Mutating a helical minibinder against a Burkholderiales response regulator

The starting design was a 68-residue minibinder that laid three helices against a response regulator from Burkholderiales (genera incertae sedis). All structures and binding outcomes described here were computed, not measured.

Target sequence: MRILIVDDDADAARGLADLLLFYGHQALVAHSATEGLRLGEVLRPEVVITDIGMPGVSGLEAARLFRQTGWGSHARLIALTGWPAARAHARILKAGFFAHLRKPVEIAELLLALPTQDTGWGVPAGQAAEAPNASCAGG

Starting binder sequence: SGRLRRLLRLLERLGSPAEARAFIENLRRTRRLLRRMVAEVDSEEVREQLRDILAVIRYVRRQGYPVA

Folding the sequences together gives this model.
Amino acid sequence: MRILIVDDDADAARGLADLLLFYGHQALVAHSATEGLRLGEVLRPEVVITDIGMPGVSGLEAARLFRQTGWGSHARLIALTGWPAARAHARILKAGFFAHLRKPVEIAELLLALPTQDTGWGVPAGQAAEAPNASCAGG
Amino acid sequence: SGRLRRLLRLLERLGSPAEARAFIENLRRTRRLLRRMVAEVDSEEVREQLRDILAVIRYVRRQGYPVA
Repeated sequence: MRILIVDDDADAARGLADLLLFYGHQALVAHSATEGLRLGEVLRPEVVITDIGMPGVSGLEAARLFRQTGWGSHARLIALTGWPAARAHARILKAGFFAHLRKPVEIAELLLALPTQDTGWGVPAGQAAEAPNASCAGG
Repeated sequence: SGRLRRLLRLLERLGSPAEARAFIENLRRTRRLLRRMVAEVDSEEVREQLRDILAVIRYVRRQGYPVA
């Protein structure tokens, strides 16, 4: 699967890309939203992983820019965040991200967020109403 | 060089020759993709990624892979 990682922290992004290569994907790194747009035109990624804490053009704005492209309108967008999930959840989903993951990224969680094509990994994306371990009383 | 060491450590964790061959084949596919991207985009980040992948492929060829 073709994956584009957009993160201004090049070392962290390269580490994640190396793990994705290990699991059989073709993962490339861009260090800005602008570079991500240029690389995306050639790579045509099926998944874009964007750090939303980047300085300058935020990852939320980058997602809107990617969504305006032909390739980006079909790509699954995954956000990486240092923010508590509850604080940013609605804004992340409103920007068109399929999922968001808290940094530091656990590879198992990332693999579960990827499309379930011919990998044989078959775990549904977290689109179900299933809340993760919330102790909310269902009254 | 840190990236090269990381990729080599990942390669050594593979438990079978089939998994090692699949990883090496994926590196070769990635090399072909990166060469095309260098020709079309000319990004320093893409060039560095290509350089790293080539170094891993070269090292693996010298070692007579697959291991374990």

Binder helix 1 lay along a target helix, with R3 and R6 forming salt bridges to target D18, and L10 and L14 resting on target F22. On helix 2, N26 hydrogen-bonded to the target backbone, while T30, L34 and M37 covered a nonpolar stretch including target L21 and L28. On helix 3, E45 and E48 paired with target R14, and Q49 bonded to the backbone of target V29.

The R3K, R36K, Q49E variant showed greatly reduced predicted binding. It had no reliable pose, so the starting design remained the current lead. R3 had paired with target D18, and R36 had only grazed target V42. Glutamate lacks the amide hydrogens with which Q49 could bond to the target strand, a plausible cause that three simultaneous mutations could not confirm.

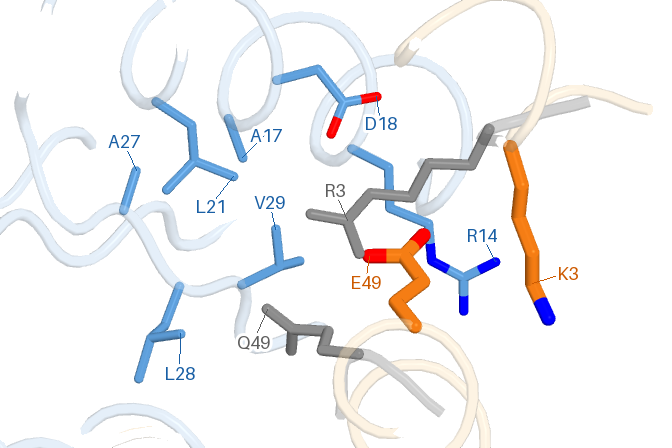
R3K and Q49E overlaid on the earlier pose near target R14, D18 and V29, with old side chains gray, new ones orange and target residues blue. Only one of the repeated predictions is pictured each time, with dashes for its possible hydrogen bonds; the text follows the consensus of the predictions, so the two can differ.

Scoring of L7F, T30M, M37V placed it above the current lead in predicted binding, and all three mutations were carried forward. On helix 1, F7 kept target D18 and added L21. On helix 2, M30 reached beyond target L21 to strand residues Q26 and A27, while V37 kept target L28 but gave up L39, V42 and L43. Binder Q49 also gained a bond to the backbone of target A27. Fuller nonpolar coverage around target L21 may have helped, though no mutation was tested alone.

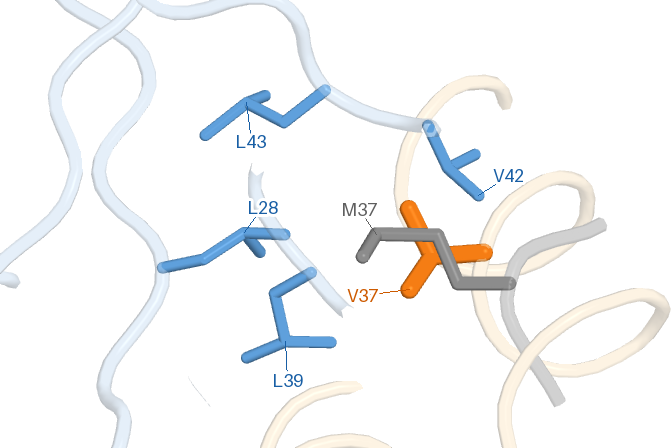
M37V beside target L28, L39, V42 and L43.

L27R was logged against the current lead as far worse in predicted binding. This helix 2 leucine had rested on target L21, whereas arginine only brushed target D18, L21 and F22. Binder F7 and F23 lost their hold on target L21 as well. A long, charged side chain probably disrupted this hydrophobic cluster.

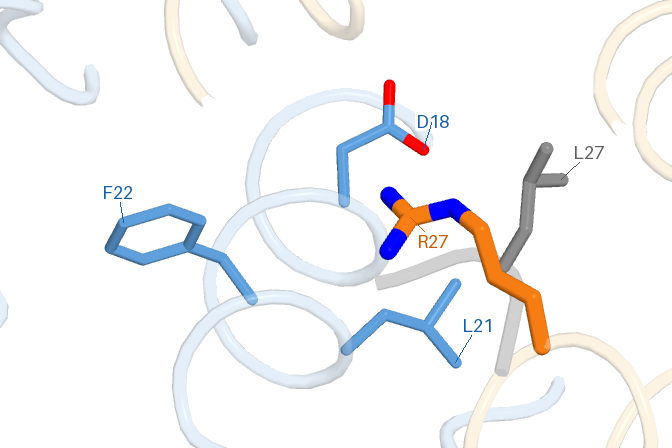
L27R near target D18, L21 and F22.

The N26M, E45G, D52E variant was predicted to bind much more weakly than the current lead. M26 stayed in contact but lost asparagine's hydrogen bonds to target L21, H25 and Q26. On helix 3, G45 gave up a salt bridge to target R14 and a hydrogen bond to target H31, while E52 made a new bridge to R14. The lost bonds, or glycine's tendency to loosen helices, could explain the drop.

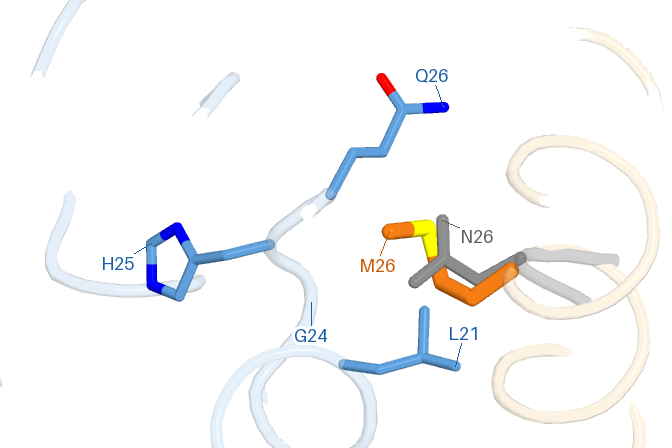
N26M among target L21, G24, H25 and Q26, with the old binder overlaid on the new pose.

Modelling put F23I about level with the current lead, and it was not kept. On helix 2, F23 had touched target L21 and F22, and isoleucine retained only the latter. Binder F7 picked up target F22, perhaps compensating, while R6 lost its salt bridge to target D18.

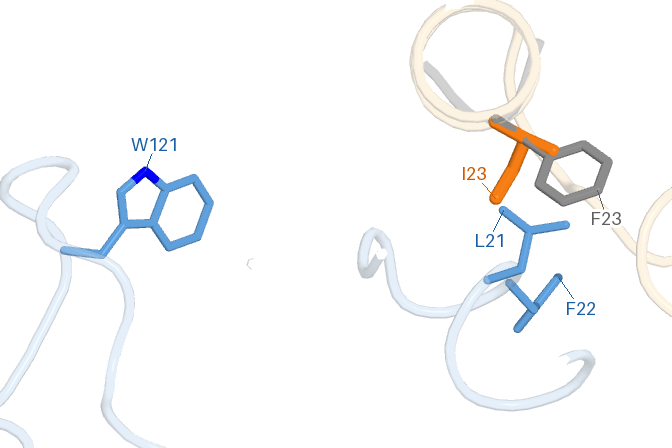
F23I near target L21, F22 and W121.

For D42L, E48M, I53L, the prediction came back far worse than the current lead, with no dependable placement on the target. Loop residue D42 had bonded through its backbone to target R38. On helix 3, E48 had paired with target R14, and I53 had scarcely reached target L21. Methionine could not preserve that charge pair, but any of the three mutations might have been responsible.

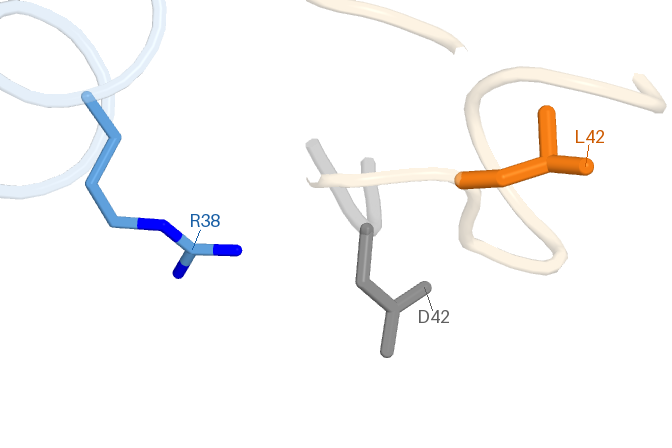
D42L overlaid on the earlier pose beside target R38.

The L14F, A22Y, L27M variant showed sharply lower computed binding than the current lead and settled into no clear pose. L14 had contacted target F22, L27 had contacted target L21, and A22 on helix 2 had lacked a steady partner. The added aromatic bulk may have crowded helices 1 and 2, though there were no new contacts to check this against.

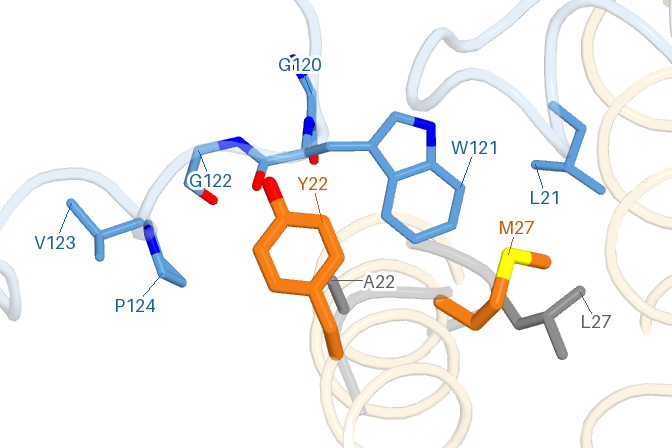
L27M and A22Y overlaid on the earlier pose near target L21, W121, V123 and P124.

Scoring placed N26Y, L27I, D42M far below the current lead in predicted binding, and its pose was uncertain. Tyrosine is probably too large to reproduce the short hydrogen bonds between N26 and the target backbone. Both designs that had replaced N26 thus fared badly, although the accompanying mutations, here facing target L21 and R38, left the cause open.

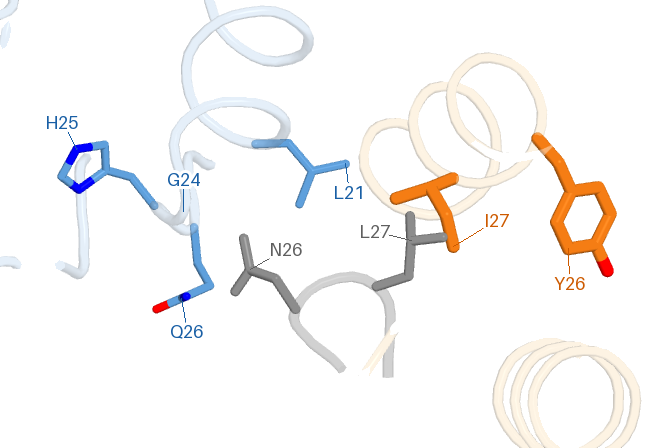
N26Y and L27I overlaid on the earlier pose near target L21, G24, H25 and Q26.

M30L was logged as far worse than the current lead in predicted binding, without a trustworthy pose. M30 had stretched from helix 2 across target L21, Q26 and A27. Leucine is also hydrophobic but shorter and branched, which suggested that reach and flexibility mattered where the target's helix met its strand.

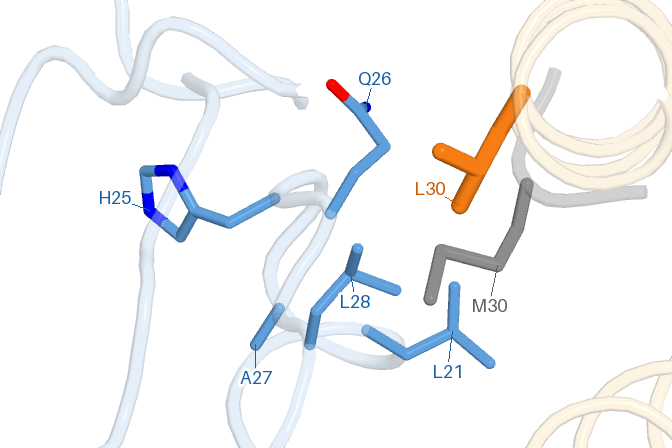
M30L overlaid on the earlier pose near target L21, Q26 and A27.

The L10Y variant showed essentially unchanged predicted binding, and the current lead stayed. On helix 1, tyrosine kept leucine's contact with target F22 and added target L19. The site appeared to have room for a ring without gaining from one.

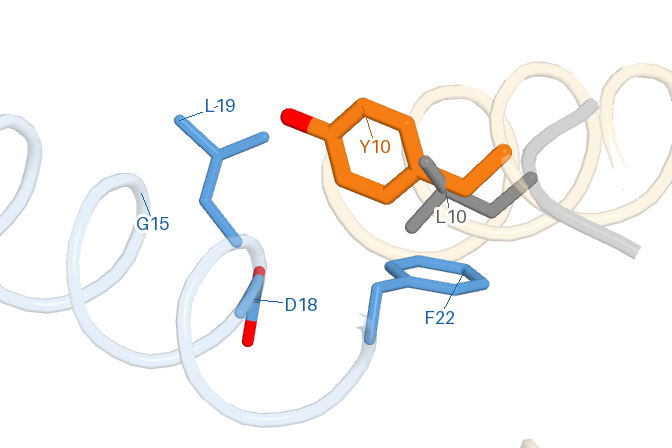
L10Y beside target G15, D18, L19 and F22.

Modelling ranked I53V far below the current lead and gave no reliable pose. I53 had only skimmed target L21, so its target contacts did not explain the size of the loss. Removing one carbon may have disturbed how helix 3 packed within the binder.

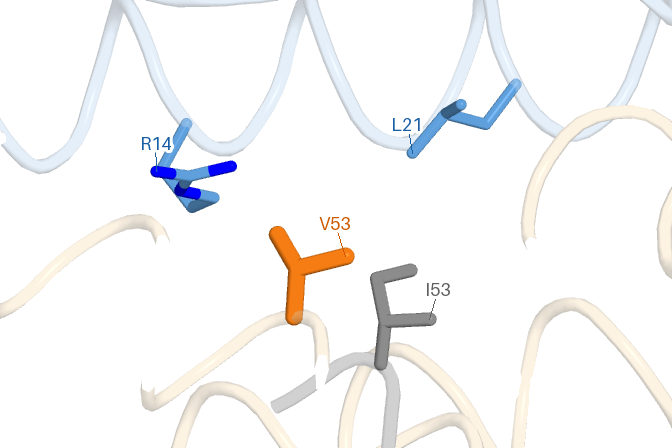
I53V near target R14 and L21.

For L10A, D42V, Q49M, predicted binding came back worse than the current lead. A10 still touched target F22, but V42 lost the backbone bond to target R38. M49 lay against target L21, giving up glutamine's bonds to the backbone of target A27 and V29. A nonpolar side chain cannot satisfy a strand's polar groups, so this was a likely contributor, though not an isolated one.

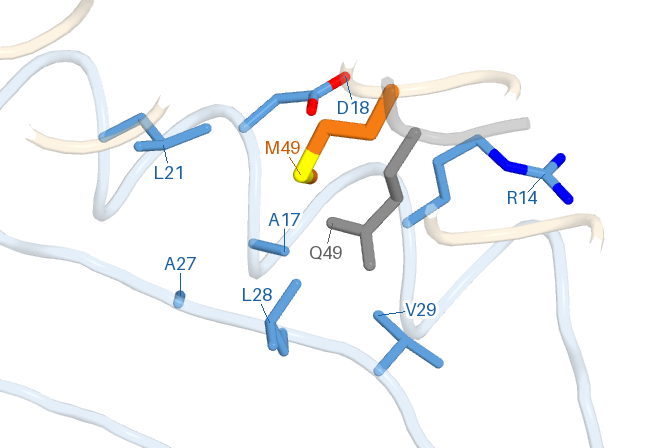
Q49M near target L21, A27, L28 and V29.

The R3H, L27V, E45Q variant was predicted to bind about as well as the current lead and was not adopted. H3 lost the salt bridge to target D18 but also relieved a close approach of like charges at target R14. V27 kept only slight contact with target L21. Q45 retained the hydrogen bond to target H31 without the bridge to R14, and D42 lost its bond to target R38. The lost interactions seemed either dispensable or offset.

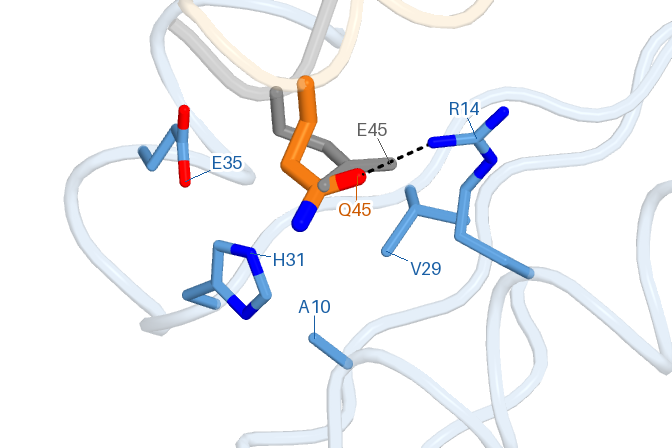
E45Q near target R14, V29, H31 and E35.

Scoring of L14Y placed it above the current lead in predicted binding, and it was carried forward. L14 had rested on target F22, yet tyrosine made no steady target contact. Elsewhere on helix 1, L4 gained target D18 and L21, and F7 exchanged target L21 for L19. R6 lost its bridge to target D18, and L10 left target F22. The benefit may have come indirectly from a reseating of the helix.

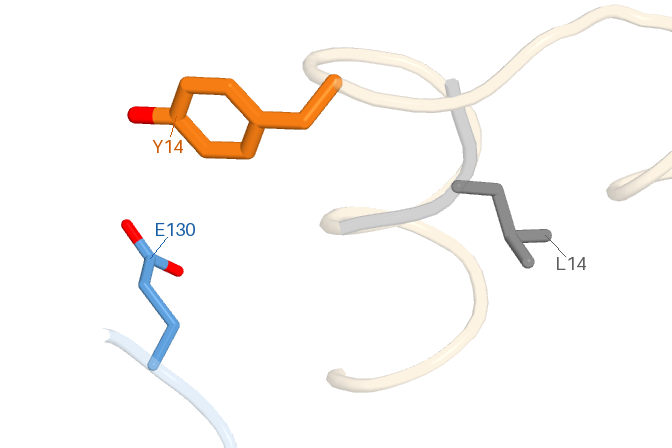
L14Y and target E130, with the old binder overlaid on the new pose.

E19F, D42S, E45D was logged as worse in predicted binding than the current lead, which now carried Y14. F19 on helix 2 gained target F22 and V123, while S42 lost the bond to target R38. The shorter D45 kept target H31 but lost target R14 and sat near the like charge of target E35. Binder Q49 also lost its bond to target V29. Since glutamine at 45 had been tolerated without the salt bridge, repulsion or the weakened strand contact seemed likelier causes.

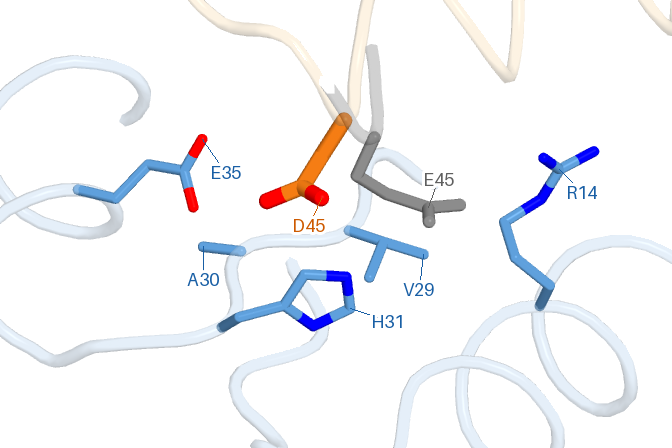
E45D near target R14, V29, H31 and E35.

The I53F variant showed much weaker predicted binding than the current lead. The ring reached target L21, which isoleucine had hardly touched, but binder L4 lost target D18 and L21, and F7 moved from target L19 back to L21. With both smaller and larger residues faring badly, position 53 appeared to need a particular shape.

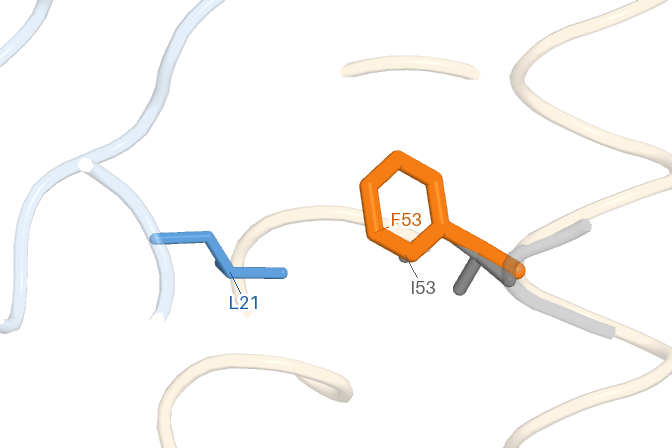
I53F beside target L21.

The best design overall carried L7F, L14Y, T30M and M37V. It had a confidently modelled interface and was predicted to bind far better than the start.

Final binder sequence: SGRLRRFLRLLERYGSPAEARAFIENLRRMRRLLRRVVAEVDSEEVREQLRDILAVIRYVRRQGYPVA

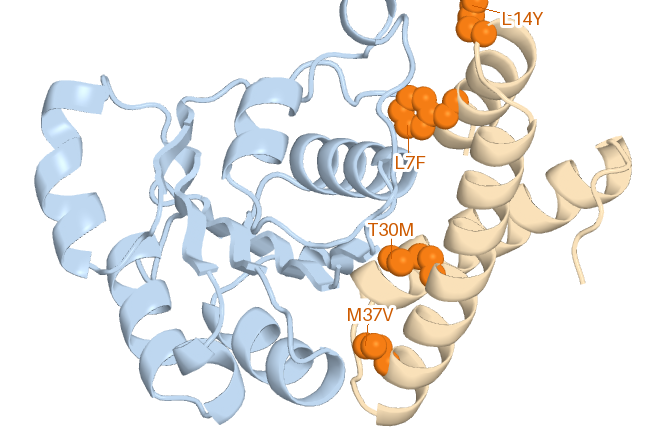
The final complex, with the target pale blue, the binder pale orange and side chains that differ from the start shown as orange spheres.

The predictions favored a binder that covered the nonpolar surface around target L21, F22 and L28. In the best design, L4, F7, L11, F23, L27, M30, L34 and V37 did this, with V41 and V46 extending coverage to target L39. Position 30 favored flexible methionine over leucine, and position 27 a modest nonpolar residue over arginine. Positions 10 and 23 were more forgiving. Tyrosine at 14 and isoleucine at 53 were preferred despite little direct contact, probably for how they arranged the helices.

Around that surface, the predictions favored amides at binder positions 26 and 49 to bond with the target backbone, acidic residues on helix 3 facing target R14, and glutamate or glutamine at 45 beside target H31. These preferences were less certain because they came from combined mutations, as did the case for keeping D42. The changes to avoid were adding charge to the cluster around target L21, resizing I53, shortening M30 and, more tentatively, removing the backbone-binding amides or placing an acid close to target E35.